Client: What surface of CutA, the bacterial divalent-cation tolerance protein, does this nanobody cover?
Target: MNDPLLVLTTYPDQEGAERLAAELVRARLAACVNVLPAVRSFYLWEGRENSGTEHQLFIKTRDALYPQVESAILDAHPYELPEIIATTISRGLPGYLNWIESSTS
Starting nanobody: EVQLVESGGGLVQAGGSLRLSCAASGSSVSISRVGWYRQAPGKQRVVVASIYRKGYTYYSNSVKGRFTISRDNAKNTVYLQMNSLKPEDTAVYYCWLRDSDHTNYWGQGTQVTVSS

Predicted structure:
Amino acid sequence: MNDPLLVLTTYPDQEGAERLAAELVRARLAACVNVLPAVRSFYLWEGRENSGTEHQLFIKTRDALYPQVESAILDAHPYELPEIIATTISRGLPGYLNWIESSTS
Amino acid sequence: EVQLVESGGGLVQAGGSLRLSCAASGSSVSISRVGWYRQAPGKQRVVVASIYRKGYTYYSNSVKGRFTISRDNAKNTVYLQMNSLKPEDTAVYYCWLRDSDHTNYWGQGTQVTVSS
Repeated sequence: MNDPLLVLTTYPDQEGAERLAAELVRARLAACVNVLPAVRSFYLWEGRENSGTEHQLFIKTRDALYPQVESAILDAHPYELPEIIATTISRGLPGYLNWIESSTS
Repeated sequence: EVQLVESGGGLVQAGGSLRLSCAASGSSVSISRVGWYRQAPGKQRVVVASIYRKGYTYYSNSVKGRFTISRDNAKNTVYLQMNSLKPEDTAVYYCWLRDSDHTNYWGQGTQVTVSS
């Protein structure tokens, strides 16, 4: 079984975020990808305060496909260390969860 | 095993242009993405422009419309054409490459100084 998985990543520009989203769905690595309006990121890097604008992607996929999703994001991403994190979808509408499985390969 | 050498930096007046080059040498490696970062004095290194193996480009908002990235596969070289330069473009510019195994390589950097 491939537990349904939510992968989160950001992308610095809208056009690139939407291109990545479309590529993931076309490759059947994700059932659905949401691209959210710009978000502000705040963090410390090498002890310095930083902030920036990014576009958040929510990627609905299966646990077994995580390595391929990660690889696709790394291929397309302009950052040396892009945000790529994931969490298990522990509950959901059964028909939707089934659709995630049937829509991915 | 991959070496990246930047050139083309220098001193230029605001409004001027420079063309940076980054020559890649070493082992045959499949490139996923190649591009340029810059680091201004006292600041962190940030992405400027990059080109994906499928040809898509990325430009930071601060340089979009002024800078153009291109590559010459025959010469194993990537270029950054920098037009309409501003004092805030002053930085050390680093070539950056990610291969298909997602290993990152960096050049040693080339200084660009834009005087007002």

Consultant: Mainly a helix end and the following loop, target S71 to E80, plus patches near P12, R19 and W45. Numbering is sequential along each chain, not an antibody scheme. All structures and binding effects here are predictions, not measurements.

Client: The first candidate is R33->H + Y58->I + R98->K. Nanobody R33 hydrogen-bonds to the target backbone at A76 and H77, and R98 at L74, H77, Y79 and E80. Y58 rests on target P12, D13 and P78. Is it worse than the starting sequence?

Consultant: Yes, it is predicted to be worse, with no reliable pose. Arginine can donate to several backbone carbonyls at once, which histidine and lysine may not match.

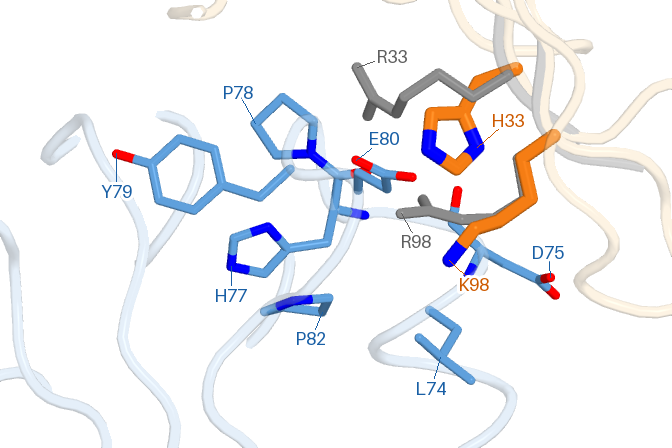
R98->K and R33->H near target L74 to E80, with old side chains gray, new ones orange and target residues blue. Only one of the repeated predictions is pictured each time, with dashes for its possible hydrogen bonds; the text follows the consensus of the predictions, so the two can differ.

Client: In R53->V + Y56->F + R98->K, CDR2's R53 forms a salt bridge with target D75, and Y56 touches target R19. Is it worth pursuing?

Consultant: No, predicted binding is worse and the placement uncertain. Both failures share lysine 98, though losing the salt bridge could also matter.

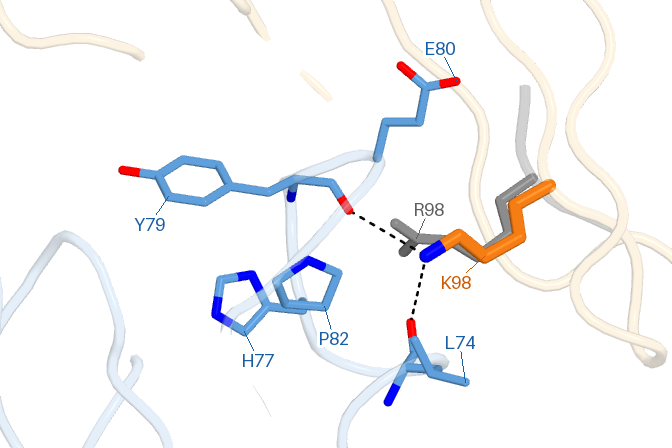
R98->K near target L74, H77, Y79 and E80.

Client: V29->I + R33->I + Y56->W changes that backbone-bonding R33, the tyrosine on target R19, and V29, which has no steady contact. Upgrade or downgrade?

Consultant: A large predicted upgrade, and the new parent sequence. I33 lies against target D75, A76 and H77, W56 spans R19 and A76, and I29 stays out of contact. Nanobody S50 gains target P78, and T57's backbone bonds to R19. Nonpolar packing seems to suit this patch, though no edit is isolated.

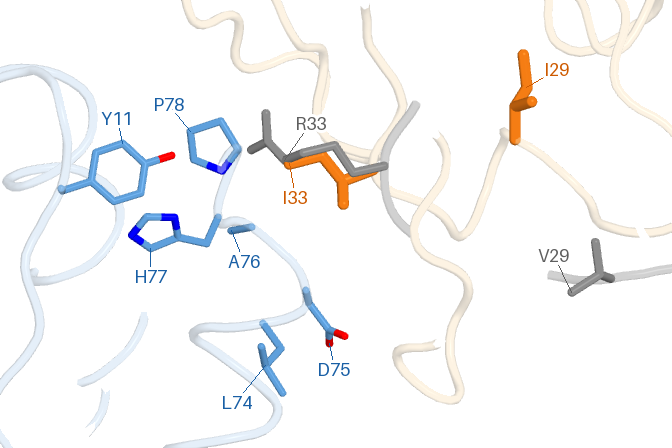
R33->I and V29->I with target D75, A76, H77 and P78.

Client: For Y52->D + T103->E, Y52 sits on target D75 and A76, while CDR3's T103 has no steady partner. Is it worse than the parent sequence?

Consultant: No, it is modelled as better and carries forward. D52 only grazes those residues and E103 finds no partner, so the contacts don't explain the gain.

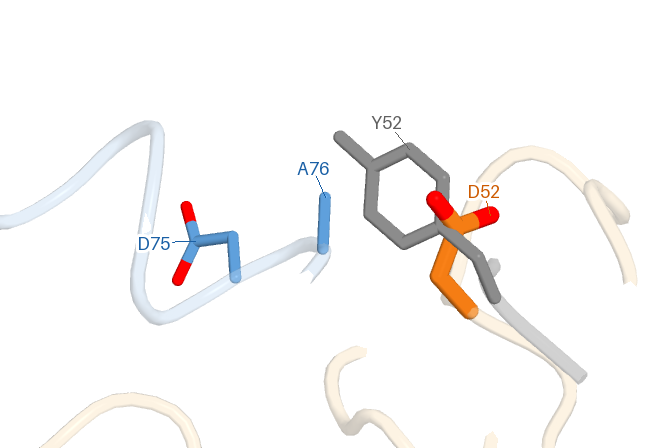
Y52->D beside target D75 and A76.

Client: I33->V + D52->G shortens the isoleucine on target D75, A76 and H77 and removes the grazing aspartate. Worth pursuing?

Consultant: No, computed binding is far worse, without a dependable pose. Valine may underfill the patch, or glycine may loosen CDR2.

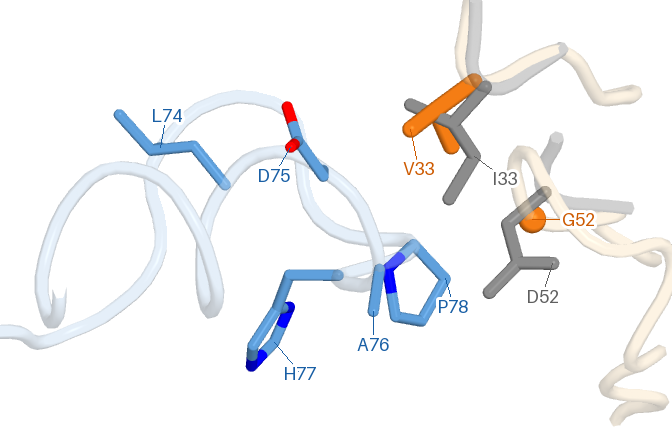
I33->V and D52->G near target L74 to P78.

Client: I33->R + W56->Y restores the starting residues against target D75 to H77 and R19. Upgrade or downgrade?

Consultant: A predicted downgrade. R33 regains its backbone bonds and Y56 still touches target R19, but nanobody S50 loses P78. This supports the isoleucine and tryptophan as a pair, without separating them.

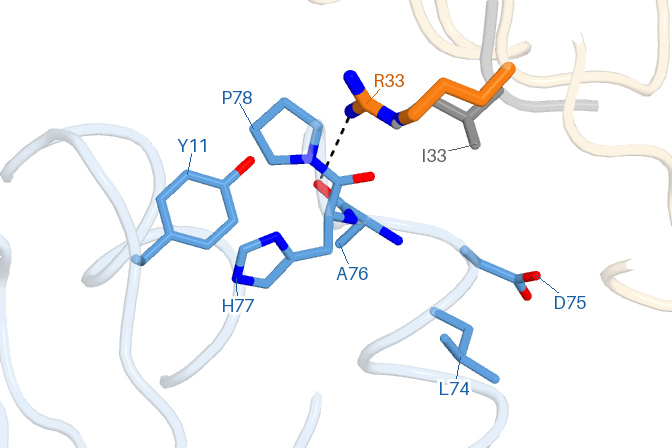
I33->R beside target A76, H77 and P78.

Client: In D52->Y + R98->M, D52 hardly meets the target, while R98 bonds to its backbone at L74, H77 and Y79. Is it worse?

Consultant: Yes, far worse in the prediction, with no trustworthy pose. Methionine's side chain cannot donate those hydrogen bonds, the likelier problem since Y52 fits the starting complex.

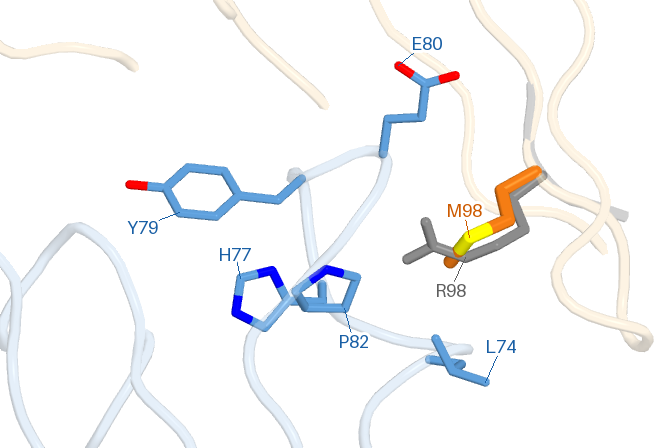
R98->M near target L74, H77 and Y79.

Client: T57->Y + R98->V alters the same arginine and T57, whose backbone bonds to target R19. Worth pursuing?

Consultant: No, it is expected to bind far worse. The pose shifts, Y57 has no steady contact, and V98 just brushes target S71. Short, nonpolar valine probably cannot anchor the target loop.

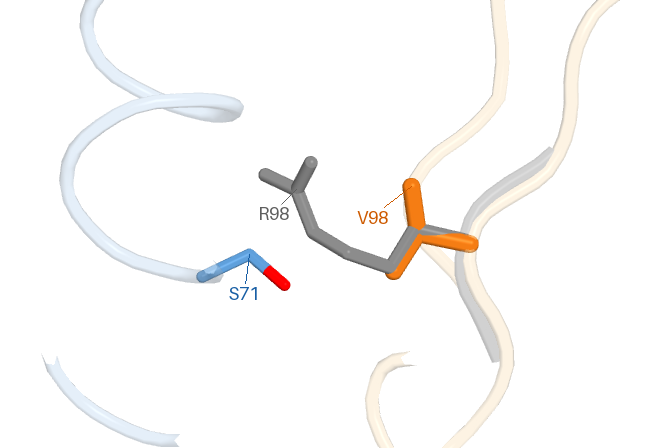
R98->V near target S71, with the old binder laid onto the new pose.

Client: For K54->N + H102->S, K54 pairs with target E23 but lies near positive R26. H102 rests on target S71 and L74 and hydrogen-bonds to D75. Upgrade or downgrade?

Consultant: A large predicted downgrade, with no settled pose. Asparagine gives up the charge pair and serine the ring's packing; either could be responsible.

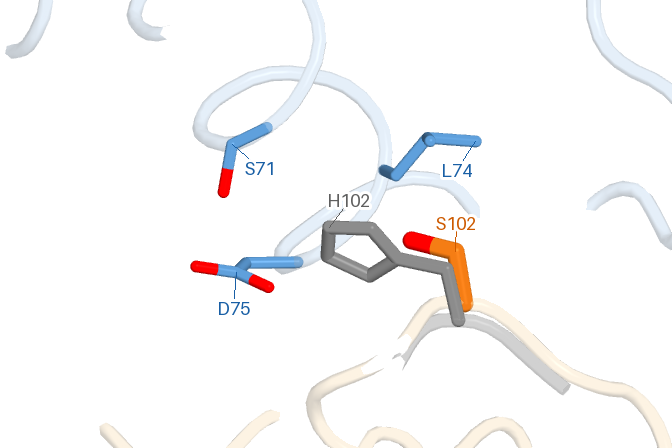
H102->S near target S71, L74 and D75.

Client: I33->F + D52->Y + R98->K changes three residues facing target L74 to Y79: one packing, one grazing, one backbone-bonding. Is it worse?

Consultant: Yes, the prediction is far worse. F33 lies on target A76 to P78 and Y52 bonds to D75, but K98 holds only the L74 and H77 backbone. Nanobody S50 and Y58 both lose target P78, perhaps displaced by phenylalanine.

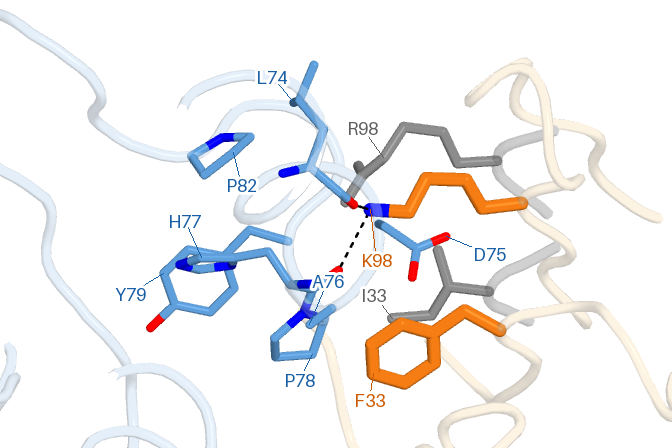
I33->F and R98->K with target L74 to Y79.

Client: In I33->V + S50->N, I33 covers target D75 to H77 and S50 touches P78. Worth pursuing?

Consultant: No, modelled binding is far worse and the pose unresolved. Valine is again a suspect, though asparagine might crowd the proline.

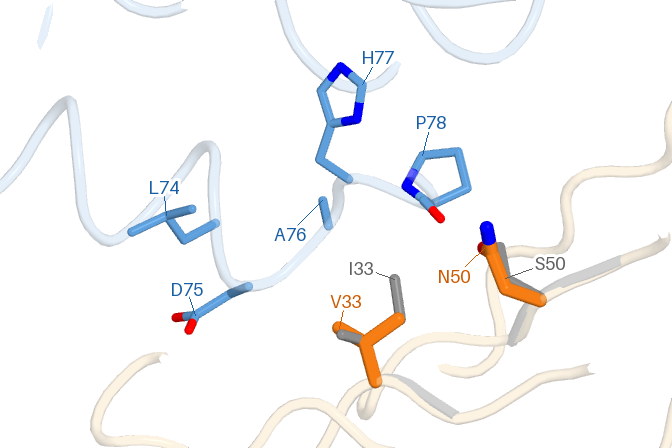
I33->V and S50->N near target A76, H77 and P78.

Client: For S28->Y + D52->N, CDR1's S28 has no steady contact and D52 skims target D75 and A76. Upgrade or downgrade?

Consultant: A predicted upgrade, and the new parent sequence. Y28 stays out of contact, while N52 bonds to target D75's backbone. Nanobody S32 also bonds to D75, and W56 gains target L20 and A76. Replacing a negative charge with a hydrogen-bond donor plausibly suits this acidic spot.

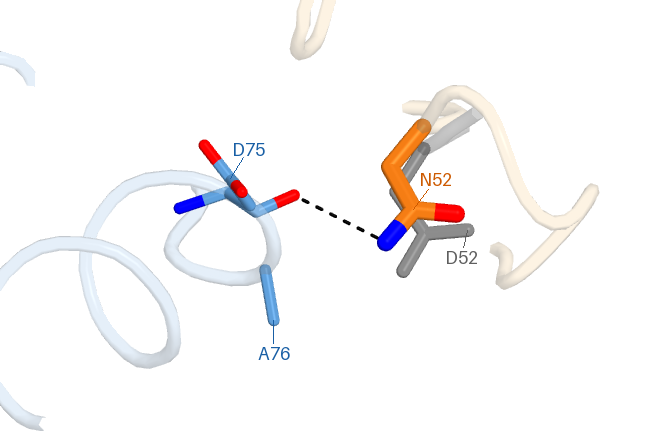
D52->N beside target D75 and A76.

Client: S32->R + S50->F enlarges the serines on target D75 and P78, respectively. Is it worse?

Consultant: Yes, it is computed to be far worse. R32 bonds to target S71 and pairs with D75, and F50 covers A76 to P78. However, nanobody I33, V47 and K54 lose target H77, Y79 and E23, respectively, suggesting the bulk disturbs the surrounding fit.

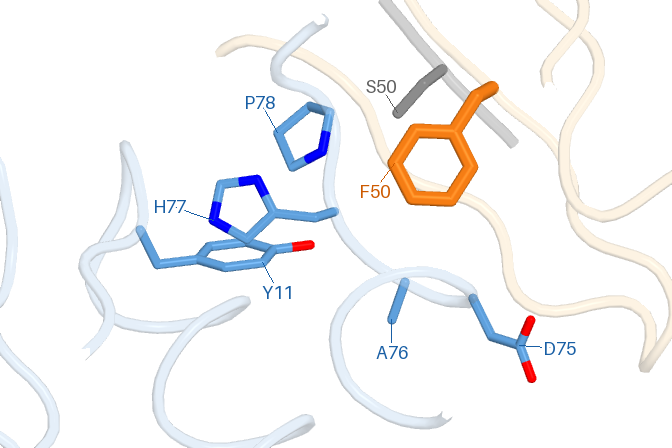
S50->F beside target A76, H77 and P78.

Client: In Y58->K + R98->H, Y58 covers target P12, D13 and P78, and R98 grips the loop backbone. Worth pursuing?

Consultant: No, predicted binding is far worse, with no clear placement. Lysine offers the prolines no ring, and histidine probably lacks arginine's reach.

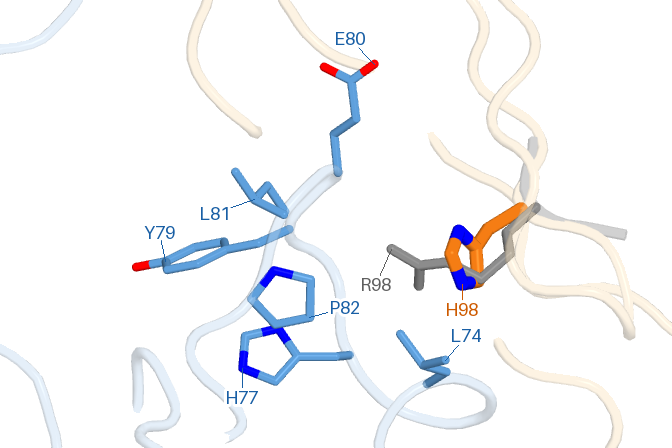
R98->H near target L74, H77, Y79 and E80.

Client: S32->I + R98->Y replaces the hydrogen-bond partners of target D75 and the loop backbone. Upgrade or downgrade?

Consultant: A large downgrade in the model. I32 merely touches target D75 and Y98 touches L74, while nanobody I33 loses A76 and H77. Packing apparently cannot replace those bonds.

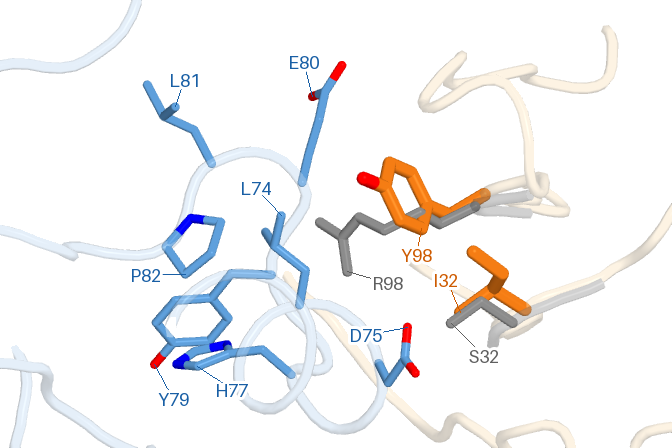
R98->Y and S32->I with target L74, D75 and H77.

Client: Y58->R + R98->V again changes the ring on the target's prolines and the backbone-bonding arginine. Is it worse?

Consultant: Yes, it is predicted to be far worse, without a credible pose. Valine 98 may be enough to explain that, so arginine 58 is hard to judge.

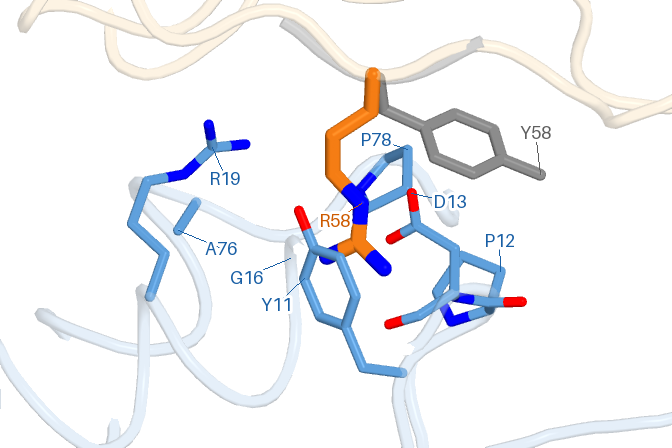
Y58->R near target P12, D13 and P78.

Client: For W56->D + Y58->L, W56 spans target R19, L20, E23 and A76, and Y58 covers P12, D13 and P78. Worth pursuing?

Consultant: No, expected binding is far worse, and the pose shifts. D56 touches only target R19, while L58 meets Y11, P12 and P78. Losing two broad rings probably leaves CDR2 poorly seated.

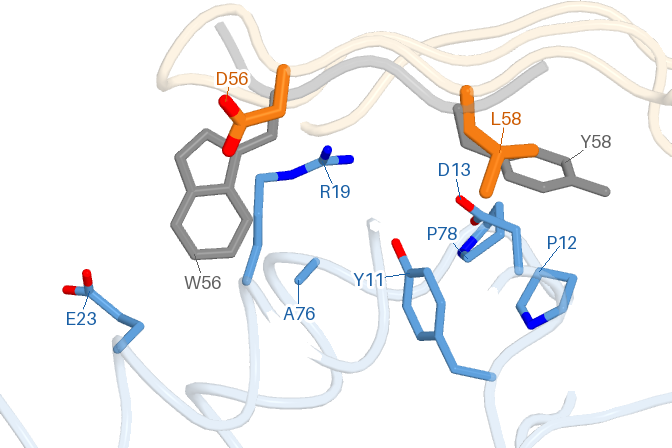
Y58->L and W56->D with target Y11, P12, R19 and P78.

Client: Which design is best overall, and what does this target want?

Consultant: The best carries S28->Y + V29->I + R33->I + Y52->N + Y56->W + T103->E. It is predicted to bind far better than the start, with a confident interface.
Final nanobody: EVQLVESGGGLVQAGGSLRLSCAASGSYISISIVGWYRQAPGKQRVVVASINRKGWTYYSNSVKGRFTISRDNAKNTVYLQMNSLKPEDTAVYYCWLRDSDHENYWGQGTQVTVSS

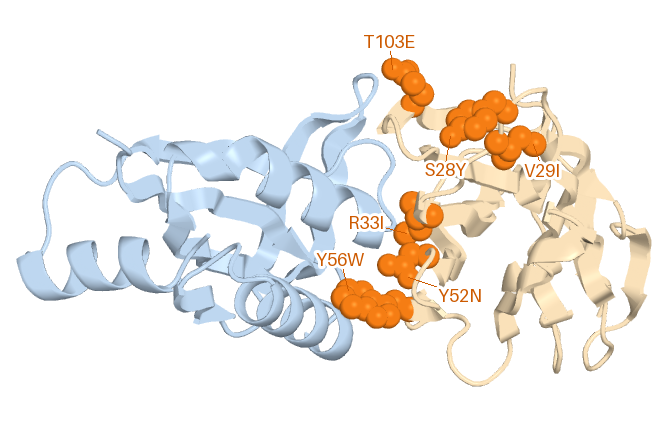
The final complex, target pale blue and nanobody pale orange, with changed side chains as orange spheres.

The predictions favor arginine at nanobody 98, bonding to the target's loop backbone; every candidate replacing it fares worse, though always alongside other edits. They favor isoleucine at 33 on target A76 and H77, tryptophan at 56 across R19, L20 and A76, and tyrosine at 58 on the prolines. Target D75 suits neutral hydrogen-bonding partners: nanobody S32, N52 and H102. Nanobody Y37, Q44, V47, W96 and W106 extend the interface but are never varied, while Y28, I29 and E103 have no clear binding role.

Avoid bulk at nanobody 32 and 50, valine or phenylalanine at 33, and losing the rings at 56 and 58, bearing in mind that these cautions all come from combined edits.